# Reading a minibinder interface on a VOC family protein

The binder covers an exposed strand, a neighboring helix and a glycine-rich loop on its target, a VOC family protein from a Betaproteobacteria bacterium.

Target sequence: MTTSSSGLKASLRHIAISVPDIEAAAKFYETTFGMKRVNFAATPFGDGLSLSDGVVNLTLLHFHTDDAAGDERGKDFNGIHHIGFIVDDLEGMSAQIERNGGRFHRELKGGGGVDFERKFRDPNGVVFDISHKGWVGAKP

Starting minibinder, 91 residues: SELERALKEARKFLKRILKYFGEDPNETPDDYDITSISKVIDEETGDRIYKVRARSKKNPKKIYRFEVIFSDELPDPNQAYARGMGVGDDQ

In silico complex, binder last:
């Protein structure tokens, strides 16, 4: 019997992919699917160029170091790095994730120039984010 | 000074903005004036955020706005990161 979870809403709104050349990747998604550049961020650890179609934020990442990219993948990995969901209740959804077999990974608190992202692993070890603040260009 | 570092980082970041959002591949940061730079403190994190506006010398309607951010979370306190979108004209 499903419990009353009313008020816990989530929508897939963010996809981050690691690429060797941000400009080349951006041109591909722009010319092929009409996506638009909506943000750029540079850190000592890596760069991110965000594209959007008005619904999702597709961020193209280029990491400077293996540590920044993550243990499993390293800076030379190219592919889907993580996905993210906008949520209406951060703490409620966090609890639901853990009840359903997800486990906390880490949190980017939104300081230091990065967006707020609370990161988990699903039961298969796949990294995903939740955020109550969303991503630029993405639908609420 | 931190302001001097913020201005240096702003010009470095402006080069990246021109690469990804600029229409003229020959533009450089030297084609732009930083017309405002203001500091705010993020109350939750303590980050020092410099909000930057850069205006083209050649086309005064072309303005880029972005942030240069210093954080104690970075390994080198003199390092900064930057973010912003390459928005065109400012009315």
């Amino acid at each position: 019997m499903t419990t009353s979870s009313s008020g816990l809403k989530a929508s897939l709104r963010h996809i981050a992919i690691s690429v060797p050349d941000i400009e080349a990747a951006a041109k591909f998604y722009e010319t092929t699917f009409g996506m638009k550049r909506v943000n750029f961020a540079a850190t000592p650890f890596g760069d991110g160029l965000s594209l959007s179609d008005g619904v999702v934020n597709l961020t193209l990442l280029h990491f400077h170091t293996d540590d920044a990219a993550g243990d499993e993948r390293g800076k030379d990995f190219n592919g889907i790095h993580h996905i993210g969901f906008i949520v209406d209740d951060l703490e409620g959804m966090s609890a639901q994730i853990e009840r359903n077999g997800g486990r906390f990974h880490r949190e980017l608190k939104g300081g230091g120039g990065v967006d707020f992202e609370r990161k988990f692993r699903d039961p298969n070890g796949v990294v995903f984010d939740i955020s109550h603040k969303g991503w630029v260009g993405a639908k609420p | 000074s931190e302001l001097e570092r913020a201005l240096k980082e702003a010009r470095k970041f402006l080069k990246r903005i021109l690469k990804y959002f600029g229409e003229d591949p020959n533009e450089t940061p030297d084609d732009y004036d930083i017309t405002s730079i203001s500091k705010v403190i993020d109350e939750e994190t303590g980050d020092r955020i410099y909000k930057v506006r850069a205006r083209s010398k050649k086309n005064p309607k072309k303005i880029y706005r972005f942030e240069v951010i210093f954080s104690d979370e970075l390994p080198d306190p003199n390092q900064a990161y930057a973010r912003g979108m390459g928005v065109g004209d400012d009315q």

All structures and binding effects here are computed, not measured, and may be mistaken. Each variant makes swaps in the working design, the best binder so far.

## 1. R16V

Problem: Arg16, in the binder's first helix, rests on target Phe40 and forms a salt bridge with target Asp47. Would R16V bind more weakly or more strongly?

Solution: More weakly, the prediction says. Valine still touches Phe40, so the missing salt bridge is the likely cost.

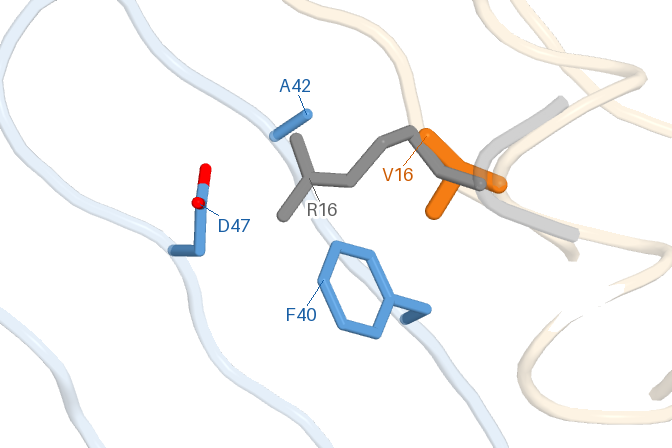
R16V, with the old side chain gray, the new one orange, and target Phe40, Ala42 and Asp47 blue. Dashes in these pictures mark polar contacts in a single prediction; the discussion ignores those that don't recur across predictions.

## 2. R83Q+V87P

Problem: Binder strand residue Arg83 touches target Ala41 and hydrogen-bonds to the target's Gly113 backbone; binder loop residue Val87 has no lasting contact. How should R83Q+V87P rank against the working design?

Solution: Above it in predicted binding, so both swaps carry forward. Gln83 keeps those contacts and also packs against Gly113, while Pro87 stays off the interface. Other contacts shift, and neither swap can be credited alone.

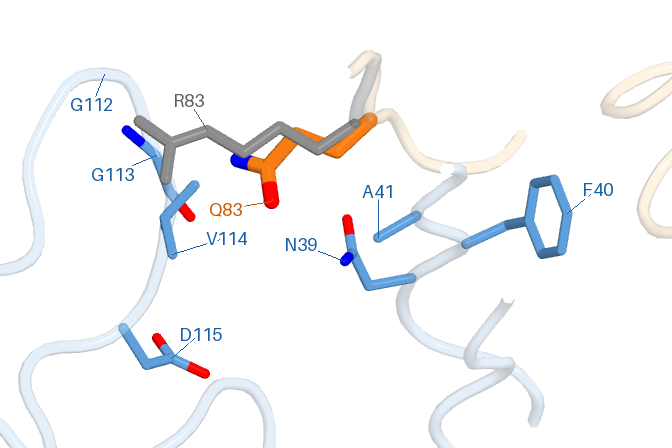
R83Q beside target Ala41 and Gly113.

## 3. A82L

Problem: Binder Ala82 pairs with target Ala42, backbone to backbone. Should I expect A82L to boost binding?

Solution: No, expect a decline. Leucine keeps the hydrogen bond and adds nothing; the contacts leave the drop unexplained.

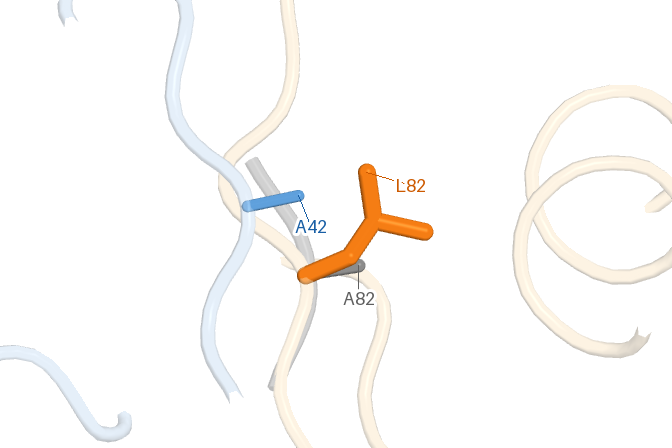
A82L beside target Ala42.

## 4. F13A

Problem: Phe13, in the binder's first helix, lies against target Phe40 and Ala42. What happens if I introduce F13A?

Solution: Predicted binding falls sharply. Alanine holds neither contact. Binder Ile17 now meets Phe40, but apparently cannot replace the ring's broad hydrophobic surface.

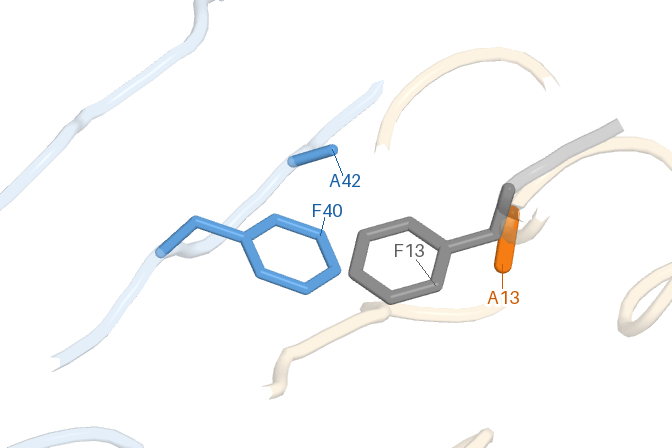
F13A beside target Phe40 and Ala42.

## 5. D47Q

Problem: The binder's own Asp47, in its second strand, grazes target Gly111. Would D47Q weaken or strengthen binding?

Solution: It is predicted to weaken it greatly. Glutamine only brushes target Gly110 through Gly112, and binder Pro75 leaves target Phe45. These small changes do not readily explain such a loss.

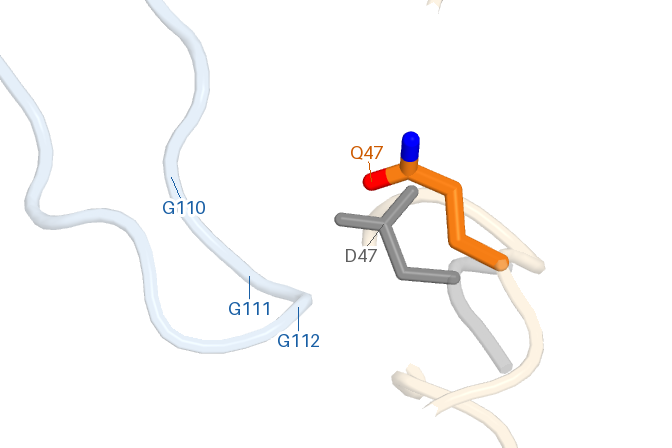
D47Q beside target Gly110, Gly111 and Gly112.

## 6. R16N+Y20K

Problem: Binder Arg16 contacts target Phe40 and Asp47. One helical turn along, Tyr20 touches target Ile22, Glu23, Phe40 and Leu49, and its backbone hydrogen-bonds to target Arg37. Where should R16N+Y20K rank?

Solution: Far below the working design in predicted binding. The Phe40 contacts and backbone bond survive, but the salt bridge and tyrosine's other packing go. The lost bridge and a positive charge near Arg37 could both contribute.

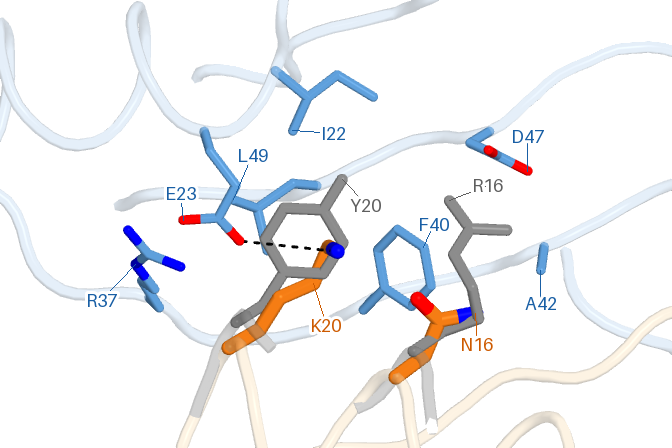
R16N+Y20K with target Arg37, Phe40 and Asp47.

## 7. F13L+P75F

Problem: Binder Phe13 covers target Phe40 and Ala42, and binder loop residue Pro75 meets target Phe45. Should I expect a boost from F13L+P75F?

Solution: No, expect a steep decline. The binder cannot be placed reliably, so its new contacts are unknown. Losing the Phe13 ring would fit F13A, but either swap could be responsible.

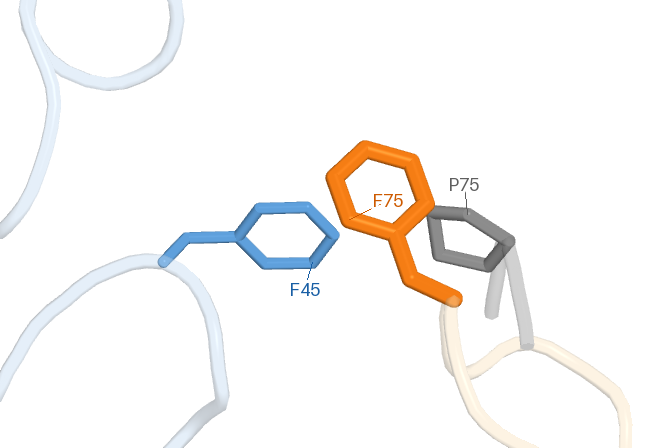
P75F with target Phe45.

## 8. F13V+M85F

Problem: Binder Phe13 sits on target Phe40 and Ala42, while binder loop residue Met85 skims target Val38 and Asn39. What happens with F13V+M85F?

Solution: Computed binding drops steeply. Val13 hardly reaches Phe40, and Phe85 only grazes Asn39. Shrinking position 13 again looks costly, though its effect is not isolated here.

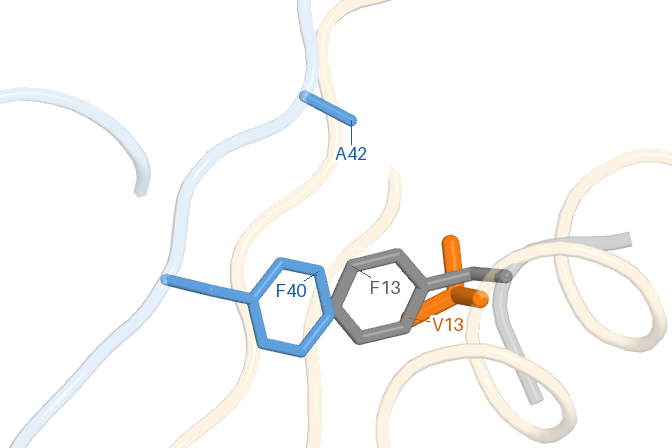
F13V beside target Phe40 and Ala42.

## 9. E67H+Y81I

Problem: On the binder's strands, Glu67 touches target Gly112, and Tyr81 touches target Thr43 and Val114. Would E67H+Y81I bind more weakly or more strongly?

Solution: More strongly, as modelled, and it becomes the working design. His67 makes no persistent contact, while Ile81 meets Thr43 and Gly112. A compact, branched side chain may suit this strand position.

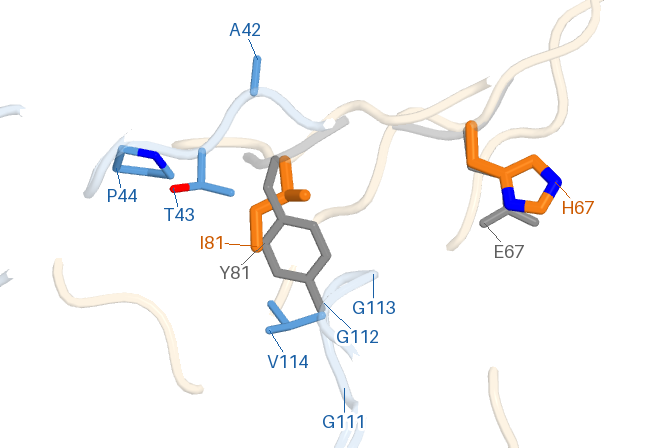
E67H+Y81I with target Thr43, Gly112 and Val114.

## 10. I81Y

Problem: Binder Ile81 now rests against target Thr43 and Gly112. How should I81Y rank?

Solution: Below the working design, by prediction. Tyrosine keeps Thr43 but trades Gly112 for target Val114. Because binder His67 stays, this isolates a preference for isoleucine, perhaps through a closer fit to the glycine-rich loop.

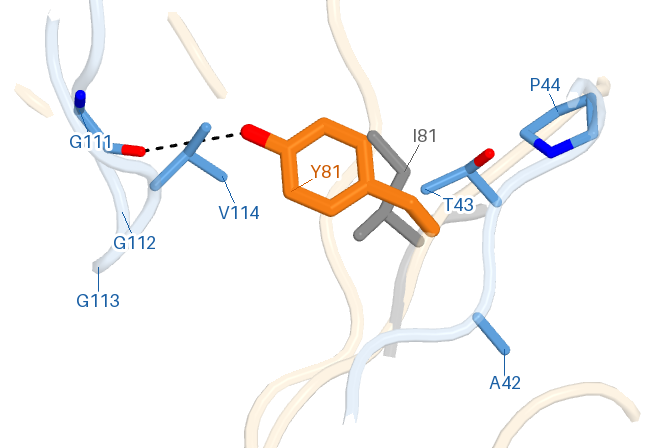
I81Y beside target Thr43, Gly112 and Val114.

## 11. Y20D+D47N

Problem: Binder Tyr20 contacts target Ile22, Glu23, Arg37, Phe40 and Leu49; binder Asp47 now hydrogen-bonds to the target's Gly112 backbone. Should I expect Y20D+D47N to help binding?

Solution: No, expect a large decline. Asp20 retains only a faint contact with Glu23, and Asn47 bonds to the target's Gly110 backbone instead. A carboxylate beside Glu23 may be repelled, though either swap could matter.

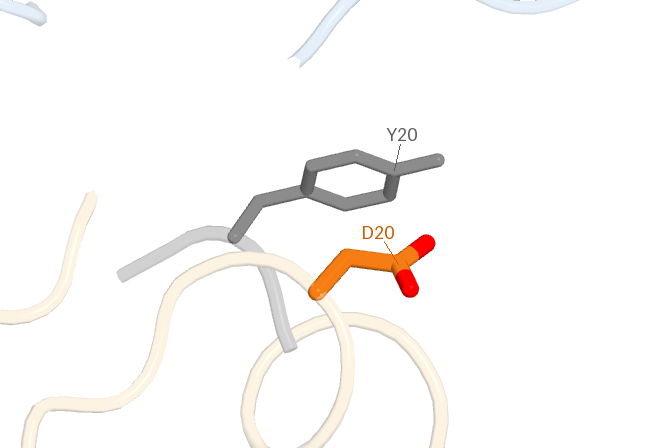
Y20D, with the old binder overlaid on the new pose and no target residue near enough to draw.

## 12. Q83V

Problem: Binder Gln83 lies against target Ala41 and Gly113. What happens if I introduce Q83V?

Solution: Predicted binding increases, and the swap is kept. Valine holds both contacts and adds target Val114, while binder His67 now touches target Gly112 and hydrogen-bonds to its backbone. A small, hydrophobic, strand-favoring residue plausibly suits this nonpolar spot.

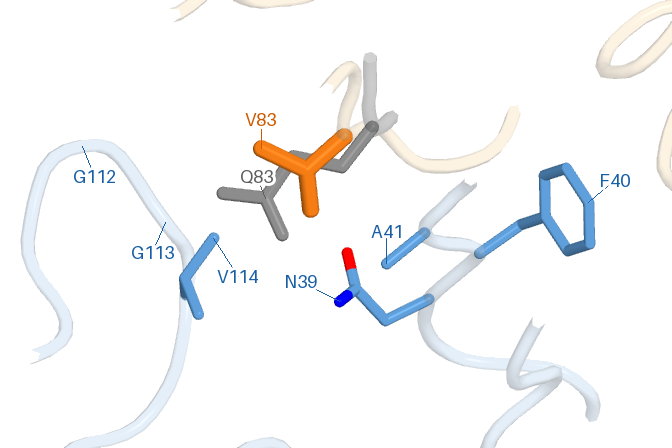
Q83V beside target Ala41, Gly113 and Val114.

## 13. M85G

Problem: Binder Met85 leans on target Val38. Would M85G bind more weakly or more strongly?

Solution: Probably neither; predicted binding is roughly equal, so Met85 stays. Glycine brushes target Asn39, and binder Gly84 gains a backbone hydrogen bond to that residue. The methionine side chain appears dispensable.

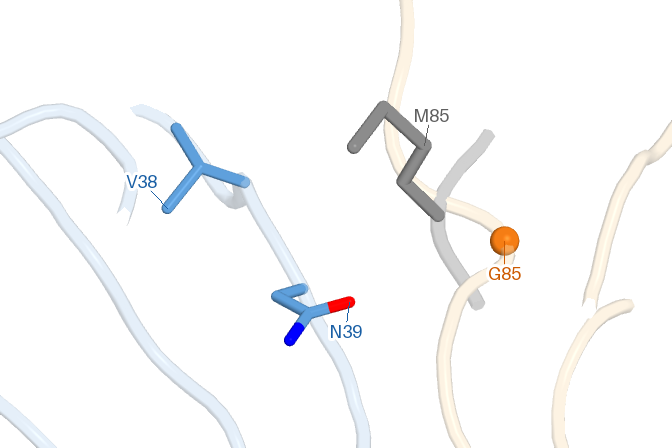
M85G beside target Val38 and Asn39.

## 14. F21V+Q79M

Problem: Binder helix residue Phe21 nestles among target Arg37, Asn39, Phe40 and Leu49; binder loop residue Gln79 touches target Pro44. Where should F21V+Q79M rank?

Solution: Far below the working design in computed binding. Val21 only grazes Arg37 and Leu49. Met79 keeps Pro44, but binder Leu74 leaves target Pro44 and Phe45. The missing ring is a plausible cause, though the swaps are not tested separately.

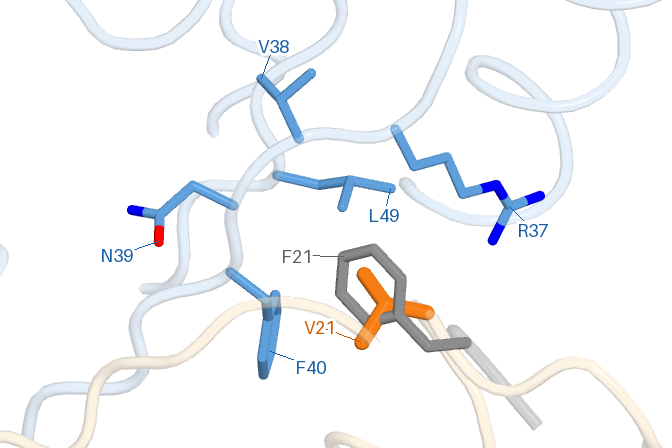
F21V beside target Arg37, Asn39, Phe40 and Leu49.

## 15. R16Y+Y20D

Problem: Binder Arg16 pairs with target Asp47, binder Tyr20 reaches target Ile22, Glu23, Arg37 and Leu49, and both touch target Phe40. Should I expect R16Y+Y20D to boost binding?

Solution: No, expect a severe decline. Tyr16 keeps Phe40 without the salt bridge. Asp20 keeps the backbone bond and gains a salt bridge with Arg37, but sits near negatively charged Glu23. Repulsion and the lost bridge may outweigh that gain.

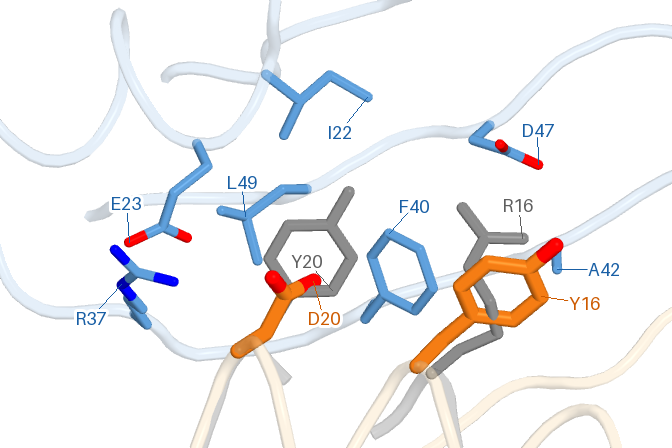
R16Y+Y20D with target Glu23, Arg37, Phe40 and Asp47.

## 16. Y20A

Problem: Binder Tyr20 spans target Ile22, Glu23, Phe40 and Leu49, with its backbone bonded to target Arg37. What happens with Y20A?

Solution: Predicted binding stays about level, and Tyr20 is retained. Alanine keeps only the backbone bond and the Phe40 contact. The ring thus seems optional, suggesting that earlier losses involving this position reflect added charge or the accompanying swaps.

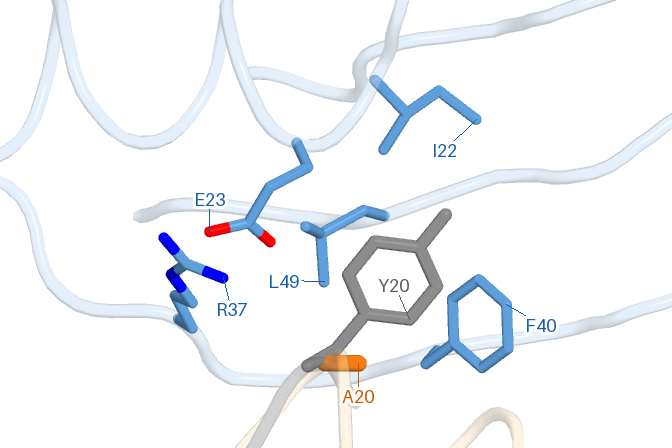
Y20A with target Ile22, Glu23, Arg37, Phe40 and Leu49.

## What the target wants

The best design is variant 12, which carries E67H+Y81I+R83V+V87P relative to the start. It is predicted to bind far better than the starting binder, with a confidently modelled interface.

Final sequence: SELERALKEARKFLKRILKYFGEDPNETPDDYDITSISKVIDEETGDRIYKVRARSKKNPKKIYRFHVIFSDELPDPNQAIAVGMGPGDDQ

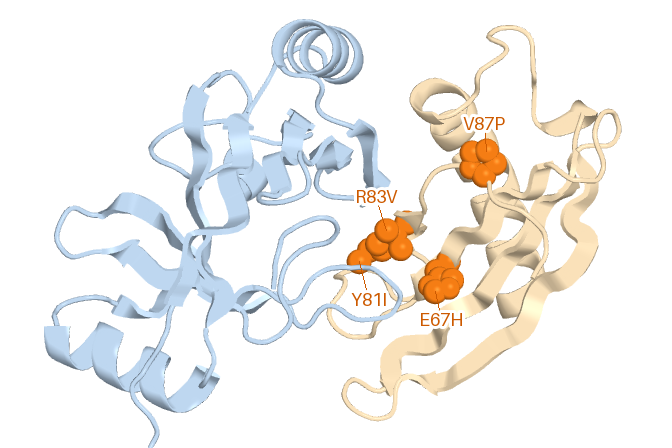
The final complex, with the target pale blue, the binder pale orange and side chains that differ from the start as orange spheres.

The predictions favor a binder helix gathered around target Phe40, with phenylalanine at 13, probably another at 21, and arginine at 16 to pair with target Asp47. On the binder's fourth strand, they favor branched hydrophobic residues: isoleucine at 81 against target Thr43, and valine at 83 against target Ala41, Gly113 and Val114. Binder Ala82 and Gly84 supply backbone bonds to target Ala42 and Phe40.

Binder position 20 tolerates alanine and 85 tolerates glycine, so a contact alone does not show that a side chain is needed. The predictions argue against shrinking binder Phe13, removing the Arg16 salt bridge, or placing leucine at 82 or glutamine at 47. Charge at 20 and a smaller residue at 21 also look risky, although that evidence comes only from paired swaps.